The binder covers a surface of the bacterial antirestriction protein ArdA where a helix runs into a loop beside a few strands. Aromatic side chains and exposed backbone groups lie along this patch, with acidic residues around them. The design is an 82-residue minibinder that meets it with helices 2 and 4. Every structure and binding effect described here is predicted by computer, not measured.

Target sequence: MLNIFVNTWGNYNENGADGGAWITLPKDADELQELLEQIAENMGDTDPEFAIHDYEWTCEWEGFEISEYANIEELNEFCQRLSELNDYESKVYAAAVEYYGRENVEIDEIDEFNLYTDITDNYDLGYYWAVESGCYNTDELGTLGRYIDYEGFGRDIALEADGGFTTYGFIERC

Starting binder: MSLEELLSIIISDDPDESFDEFEAYAQEFMRVLNKRASRGEISREEARRILEEAAEQVAERVKDGERKNFFKKLVKRLRKVL

Structure prediction before any mutation:
């Protein structure tokens, strides 16, 4: 999922990038701890402070920036949580991050959102609620049903929502 | 299908049921409930009571967060209509 290039600040300050190592996340927490301890031991650093000096995402999350000061164990837990998302949940998280911003969305809060996949404009949103949702008796309007302003209805619904359109569909906070 | 049959399927939380199938049953529940109220087959007060009871059972028995959220949004919308 995520490859990180890890060094200790002590070793980096003396030797630069030489001696750093690539780690693949997610990894078992005990294995990660053992690996980090081995990296520090190989560098002779008895009280290591780790740094992430390069990284590569091998999945759809490639837009996520990783701080060189990031806590590696917390990053590992985040990667583990990402790997557990199903296809729909992944779209919900991606849409929420796109619309609300990464800093305003916790991965454990994705069940607070709803995503209407493939609803990407006011007309489609209005049509969904008026015709498909079951919440309106639009099919009982007879001839008048042919004159429904779906775009206007969808616009009003979108304005009322805490949310908006994304490349994944319409996202809203519950 | 009856409201009771639809709700039974909705709260079954069947792992073999797709999200699309759940959506369809939830939407049909709302459609049947709203039509009965609008046609006078049940009062608006009775329709509201049935809607809120369904919301409680989904919140209690459905474990899947996506299904709960979807159902909550339908409930919120139909509550405004009734």

Each variant is built on the best design so far and compared with it. Replacements are always in the binder, and every residue numbered above 82 belongs to the target.

## Variant 1: position 77

Glutamate in place of Arg77 is predicted to improve binding. On helix 4, the arginine lies against the target's Trp129, Cys135, Tyr136 and Ile157 and forms a salt bridge with Glu160. Glutamate stays against Trp129, Cys135 and Tyr136 and adds a hydrogen bond to that tyrosine, while both this position and the binder's Lys80 lose their pairing with Glu160. Arginine may simply be an awkward fit here, despite its complementary charge. Glu77 is carried forward.

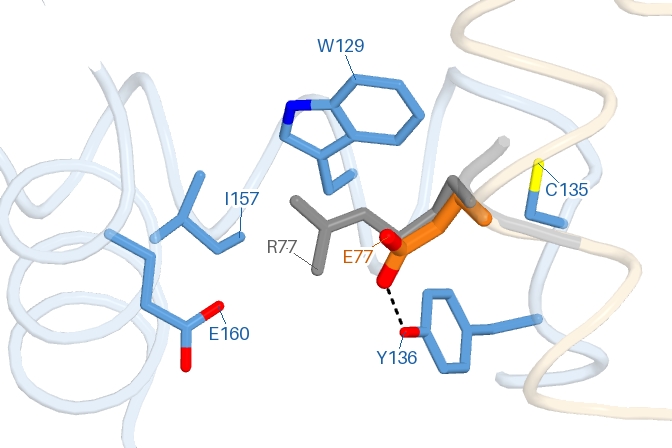
Glutamate (orange, new) in place of Arg77 (gray, old), with target residues Trp129, Cys135, Tyr136, Ile157 and Glu160 in blue. In every panel, a dashed line is a polar contact in that particular model; a bond that most other predictions lack is treated as absent in the text.

## Variant 2: position 73

With methionine in place of Lys73, the modelled interaction gets stronger. The lysine touches the target's Trp129 and pairs with Glu172, whereas methionine rests against Asn114, Glu172 and Cys174. Nearby on helix 4, Asn69 gains a hydrogen bond to the backbone of target Phe113, and Leu74 meets Ser133. A flexible, uncharged side chain plausibly settles against these strands more easily, with no charge to strip of water. Met73 is kept.

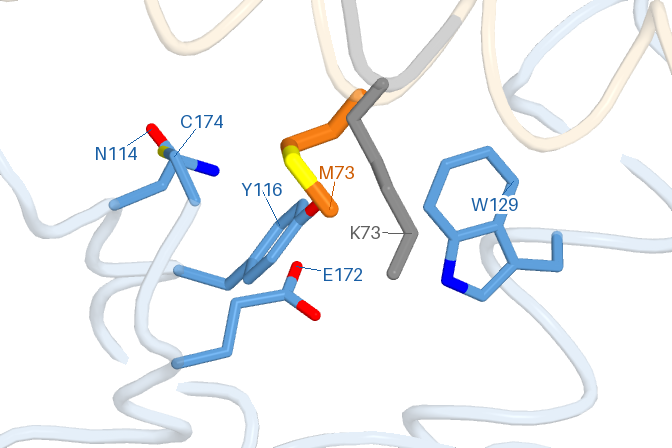
Methionine in place of Lys73, with target residues Asn114, Trp129, Glu172 and Cys174.

## Variant 3: positions 66 and 70

Arginine in place of Glu66, together with threonine in place of Phe70, strengthens predicted binding. Position 66 touches the target's Tyr88 either way. Phe70 leans on target Tyr128, but threonine only grazes Asn114, and Tyr128 now hydrogen-bonds to the binder's Glu23. Removing a negative charge near target Glu89 could help, as could making room around Tyr128, but the effects are not separated here. Both replacements join the best design so far.

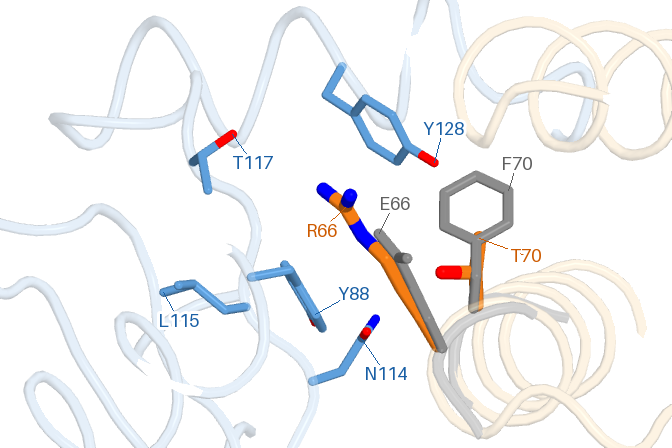
Arginine in place of Glu66 and threonine in place of Phe70, with target residues including Tyr88, Asn114 and Tyr128.

## Variant 4: position 27

Asparagine in place of Gln27 leaves predicted binding about the same. From helix 2, glutamine hydrogen-bonds to the target's Tyr128 and sits against Glu132 and Ser133. The shorter amide preserves all of this and also bonds to the Glu132 backbone, with no evident benefit. Gln27 stays.

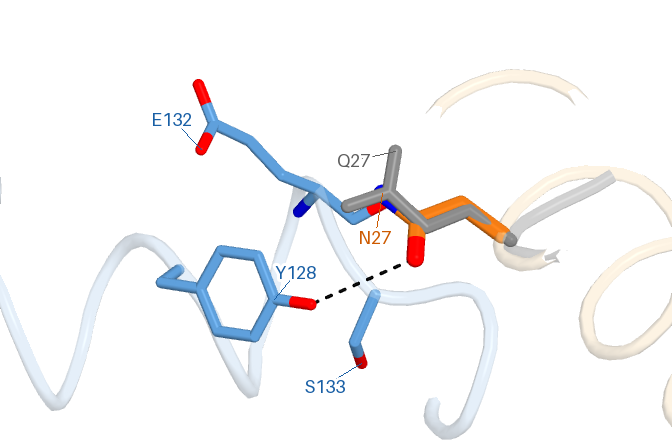
Asparagine in place of Gln27, beside the target's Tyr128, Glu132 and Ser133.

## Variant 5: positions 31 and 69

Tyrosine in place of Arg31 and valine in place of Asn69 are predicted to impair binding severely. Arg31 hydrogen-bonds to the target backbone at Glu132 and Gly134. Asn69 does so at Asp111 and Phe113, while touching Asn114 and Cys174. Neither new residue holds a lasting contact, and valine has no side-chain group for hydrogen bonding. Both helices appear to lose an anchor, though the damage cannot be assigned to either replacement alone. The pair is dropped.

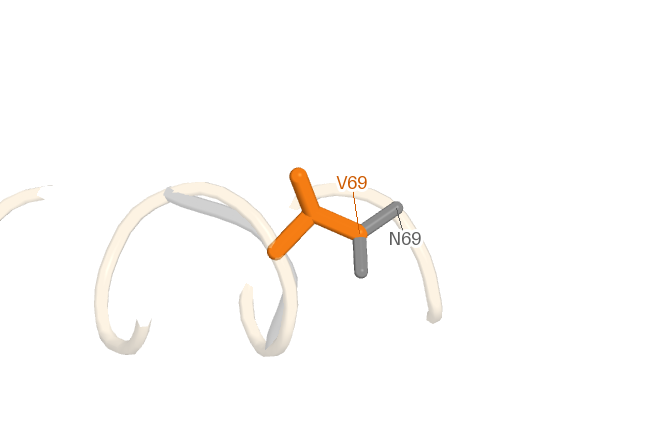
Valine in place of Asn69, with the old binder laid onto the new pose and no target residue near enough to draw.

## Variant 6: positions 65 and 70

Lysine in place of Gly65, with phenylalanine in place of Thr70, makes little difference to the modelled interaction. Lysine reaches the target's Asp111, where glycine has no stable contact. Phenylalanine returns to Tyr128, and the binder's Glu23 loses its bond to that ring. This hints that Arg66 matters more than Thr70 in variant 3, although Lys65 could be masking a cost. Neither replacement is kept.

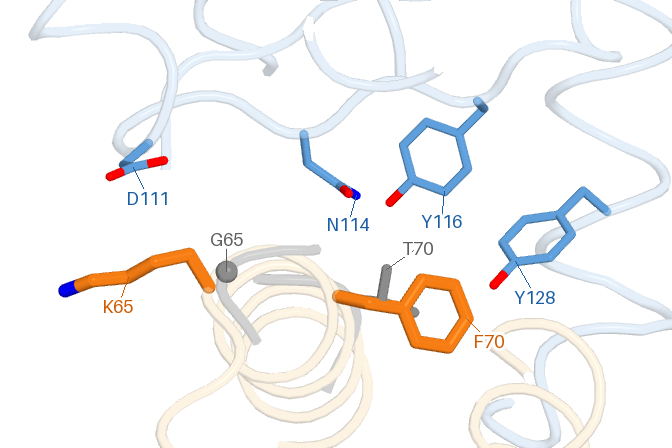
Phenylalanine in place of Thr70 and lysine in place of Gly65, with target residues Asp111, Asn114, Tyr116 and Tyr128.

## Variant 7: positions 35 and 77

With leucine in place of Lys35 and lysine in place of Glu77, predicted binding holds level. Position 35 trades a salt bridge with the target's Asp139 for contact with Glu140. Lys77 still lies against Trp129, Cys135 and Tyr136, but without the hydrogen bond. Unless the replacements offset each other, negative charge at 77 is not essential, so charge reversal is a doubtful explanation for variant 1. Lys35 and Glu77 remain.

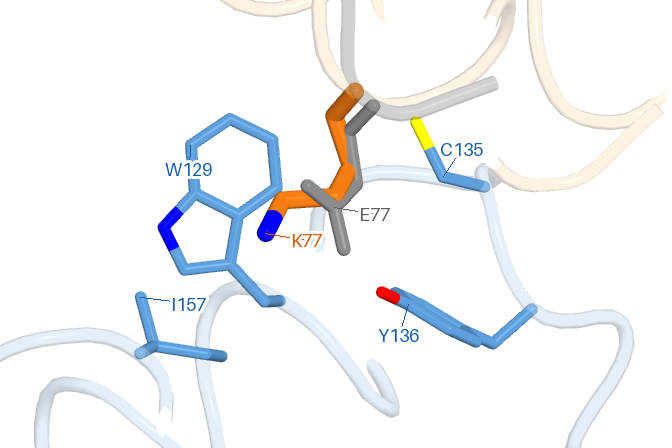
Lysine in place of Glu77, with the target's Trp129, Cys135, Tyr136 and Ile157.

## Variant 8: positions 69 and 73

Tyrosine in place of Asn69 plus tryptophan in place of Met73 makes the modelled interaction much weaker. Beforehand, Asn69 bonds to the target backbone and Met73 fits against Glu172 and Cys174. The variant cannot be placed reliably on the target, so its contacts are unknown. Large rings a helical turn apart may crowd this close approach, but either or both could be responsible. Neither is carried forward.

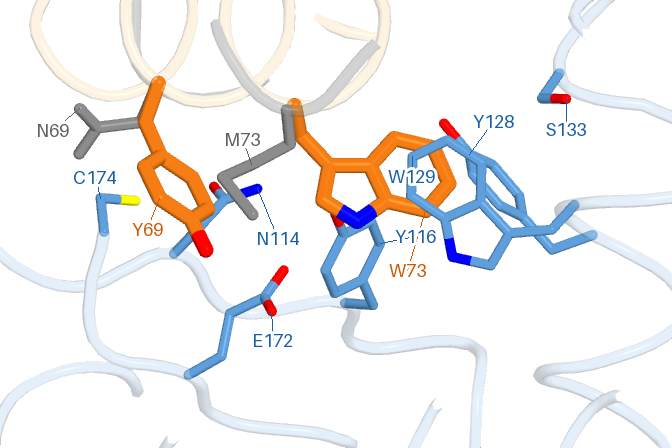
Tyrosine in place of Asn69 and tryptophan in place of Met73, laid onto the earlier design's pose, with target residues including Asn114, Tyr116, Trp129, Glu172 and Cys174.

## Variant 9: position 77

Tryptophan in place of Glu77 has no clear effect on predicted binding. The ring covers the same target residues, Trp129, Cys135 and Tyr136, and extends to Ile157. The hydrogen bond to Tyr136 goes, as do the links from binder Gln27 to Tyr128 and from Lys80 to Glu160. The site evidently has room for bulk, and the extra packing may just balance those losses. Glu77 is retained.

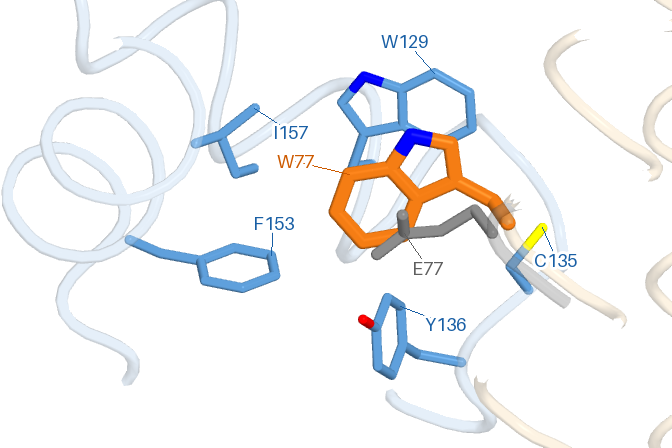
Tryptophan in place of Glu77, among target residues Trp129, Cys135, Tyr136, Phe153 and Ile157.

## Variant 10: position 35

Putting asparagine in place of Lys35 leaves the modelled interaction about as strong as before. The salt bridge to the target's Asp139 gives way to a hydrogen bond with Glu140, and the binder's Asn34 picks up one with Asn137. A neutral polar group seems to serve as well as a charge beside these acids. The replacement is not adopted.

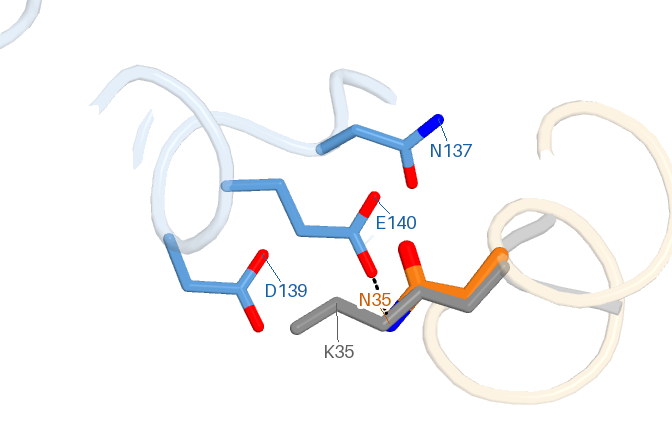
Asparagine in place of Lys35, near the target's Asn137, Asp139 and Glu140.

## Variant 11: position 39

Valine in place of Arg39 is predicted neither to improve nor to impair binding appreciably. Arginine pairs with the target's Glu140, while valine makes no persistent contact, and the bridge from binder Lys35 to Asp139 disappears too. These ion pairs probably contribute little, as is common where water competes for surface charges. Arg39 stays.

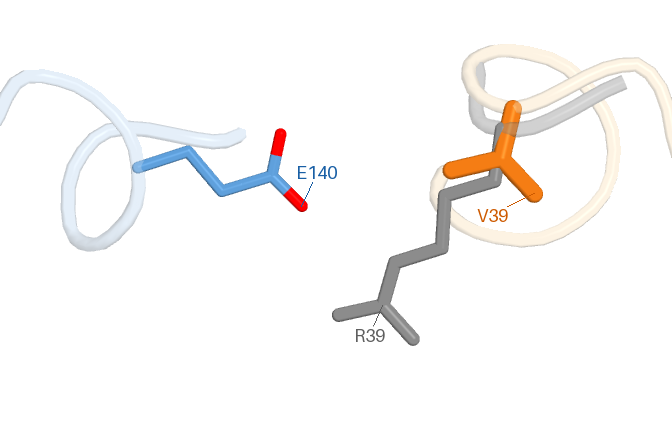
Valine in place of Arg39, with target residue Glu140.

## Variant 12: positions 27 and 70

Tyrosine in place of Gln27 and leucine in place of Thr70 give roughly unchanged predicted binding. Tyrosine reproduces the glutamine's hydrogen bond to target Tyr128 and its contacts with Glu132 and Ser133, and also rests against Tyr128. Leucine, like threonine, only brushes the target. Position 27 apparently accepts a larger neutral residue that can still hydrogen-bond. Neither replacement is taken up.

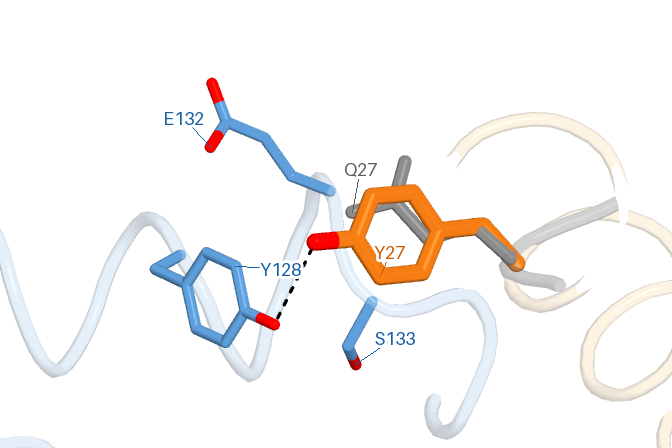
Tyrosine in place of Gln27, with target residues Tyr128, Glu132 and Ser133.

## Variant 13: positions 74 and 81

With lysine in place of Leu74 and serine in place of Val81, the modelled interaction hardly changes in strength. Leucine lies against the target's Trp129 and Ser133. Lysine keeps the Trp129 contact, reaches Cys135, and hydrogen-bonds to Tyr128 and the Ser133 backbone, so its long hydrocarbon stem may stand in for leucine. Serine gives up valine's contact with Tyr136 and just skims Cys135. The best design so far is unchanged.

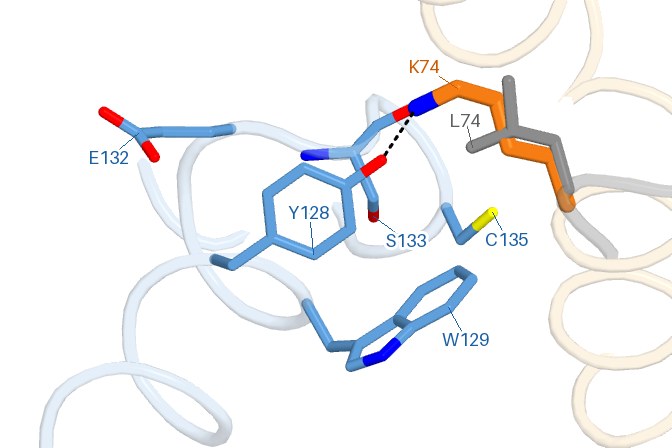
Lysine in place of Leu74, with the target's Tyr128, Trp129, Ser133 and Cys135.

## Variant 14: position 27

Glutamate in place of Gln27 is predicted to impair binding greatly. The position loses its hold on target Tyr128, Glu132 and Ser133. Along helix 2, Glu23 also loses its bond to Tyr128, and Arg31 its bond to the Glu132 backbone. Glutamate is nearly the same shape as glutamine, and both asparagine and tyrosine are tolerated, so the likely cause is a negative charge pressed against the acidic Glu132. Gln27 is kept.

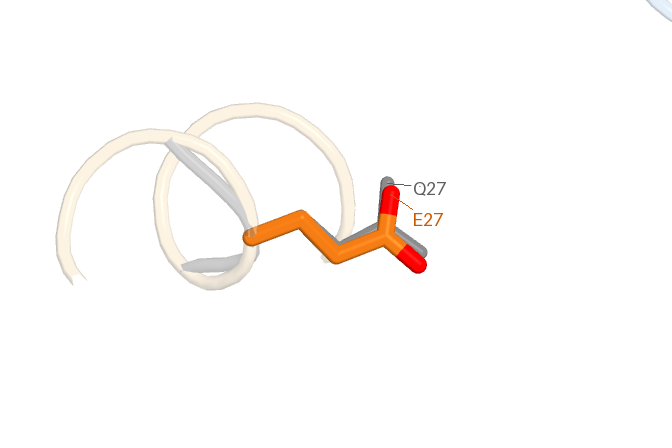
Glutamate in place of Gln27, with the old binder superimposed on the new pose and no target residue close enough to show.

## Variant 15: positions 35 and 74

Histidine in place of both Lys35 and Leu74 leaves predicted binding much as it is. His35 hydrogen-bonds to the target's Glu140 instead of pairing with Asp139, and binder Arg39 loses its salt bridge. His74 keeps leucine's contacts with Trp129 and Ser133, adds Cys135, and bonds to Tyr128. As with lysine at 74, a richer set of contacts brings no net gain. Both histidines are set aside.

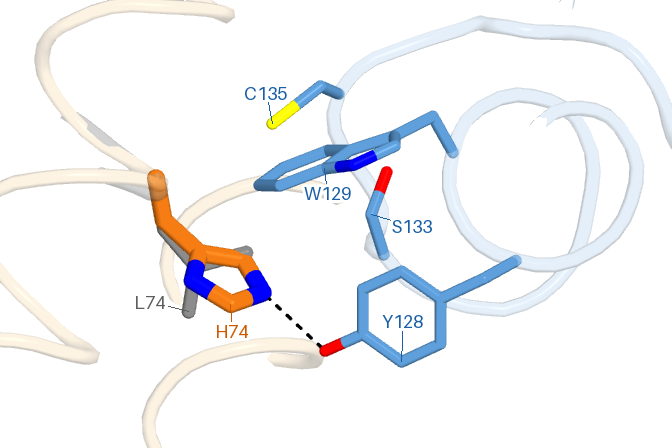
Histidine in place of Leu74, beside target residues Tyr128, Trp129, Ser133 and Cys135.

## Variant 16: position 73

With glutamine in place of Met73, the modelled interaction is about equally strong. Glutamine lies against the target's Glu172 and Cys174 as methionine does, and adds a hydrogen bond to Glu172. This supports the idea that the site suits a flexible, uncharged side chain, which need not be hydrophobic. Met73 remains.

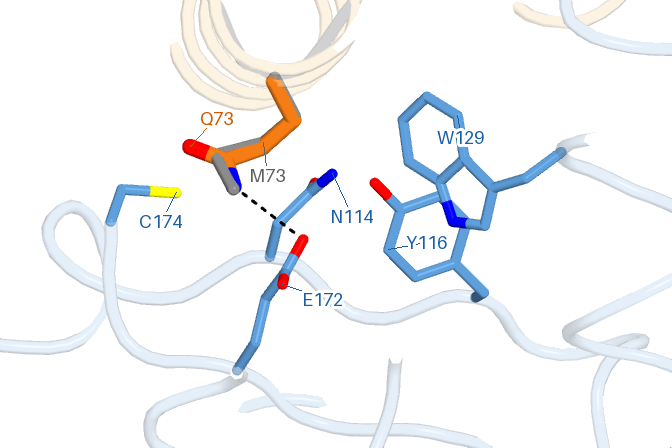
Glutamine in place of Met73, with the target's Asn114, Trp129, Glu172 and Cys174.

## What this surface wants

The best design overall is variant 3, which carries Arg66, Thr70, Met73 and Glu77, all on helix 4. It is predicted to bind far better than the starting design, and its interface is modelled with confidence.

Final binder: MSLEELLSIIISDDPDESFDEFEAYAQEFMRVLNKRASRGEISREEARRILEEAAEQVAERVKDGRRKNTFKMLVKELRKVL

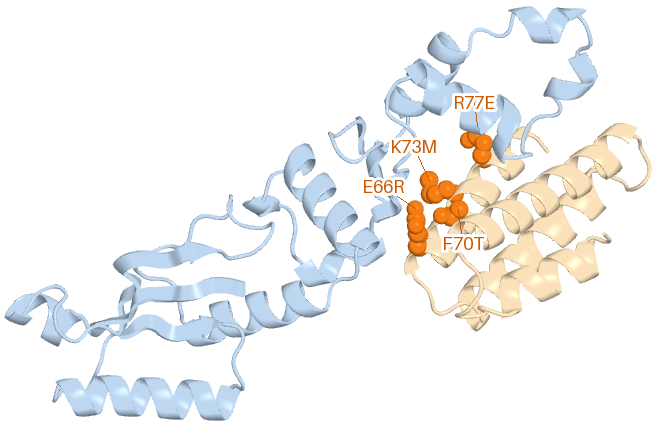
The whole final complex, with the target pale blue, the binder pale orange and the side chains that differ from the start as orange spheres.

The predictions favor a binder that grips exposed target backbone and covers the stretch from Tyr128 to Tyr136. On helix 2, that means a neutral hydrogen-bonding residue at 27 and keeping Arg31. Met30 and Asn34 also contact the target loop, but are untested. On helix 4, they favor the small amide of Asn69, methionine or glutamine at 73, and Arg66 together with Thr70. Positions 74 and 77 accept varied side chains that lie against target Trp129, although glutamate does better than arginine at 77. The salt bridges from binder positions 35 and 39 appear dispensable.

The clearest thing to avoid is glutamate at 27, next to the target's Glu132. The predictions also disfavor replacing Arg31 and Asn69 with residues that lose their bonds to the target backbone, and placing large aromatics at 69 and 73, though both warnings rest on paired replacements.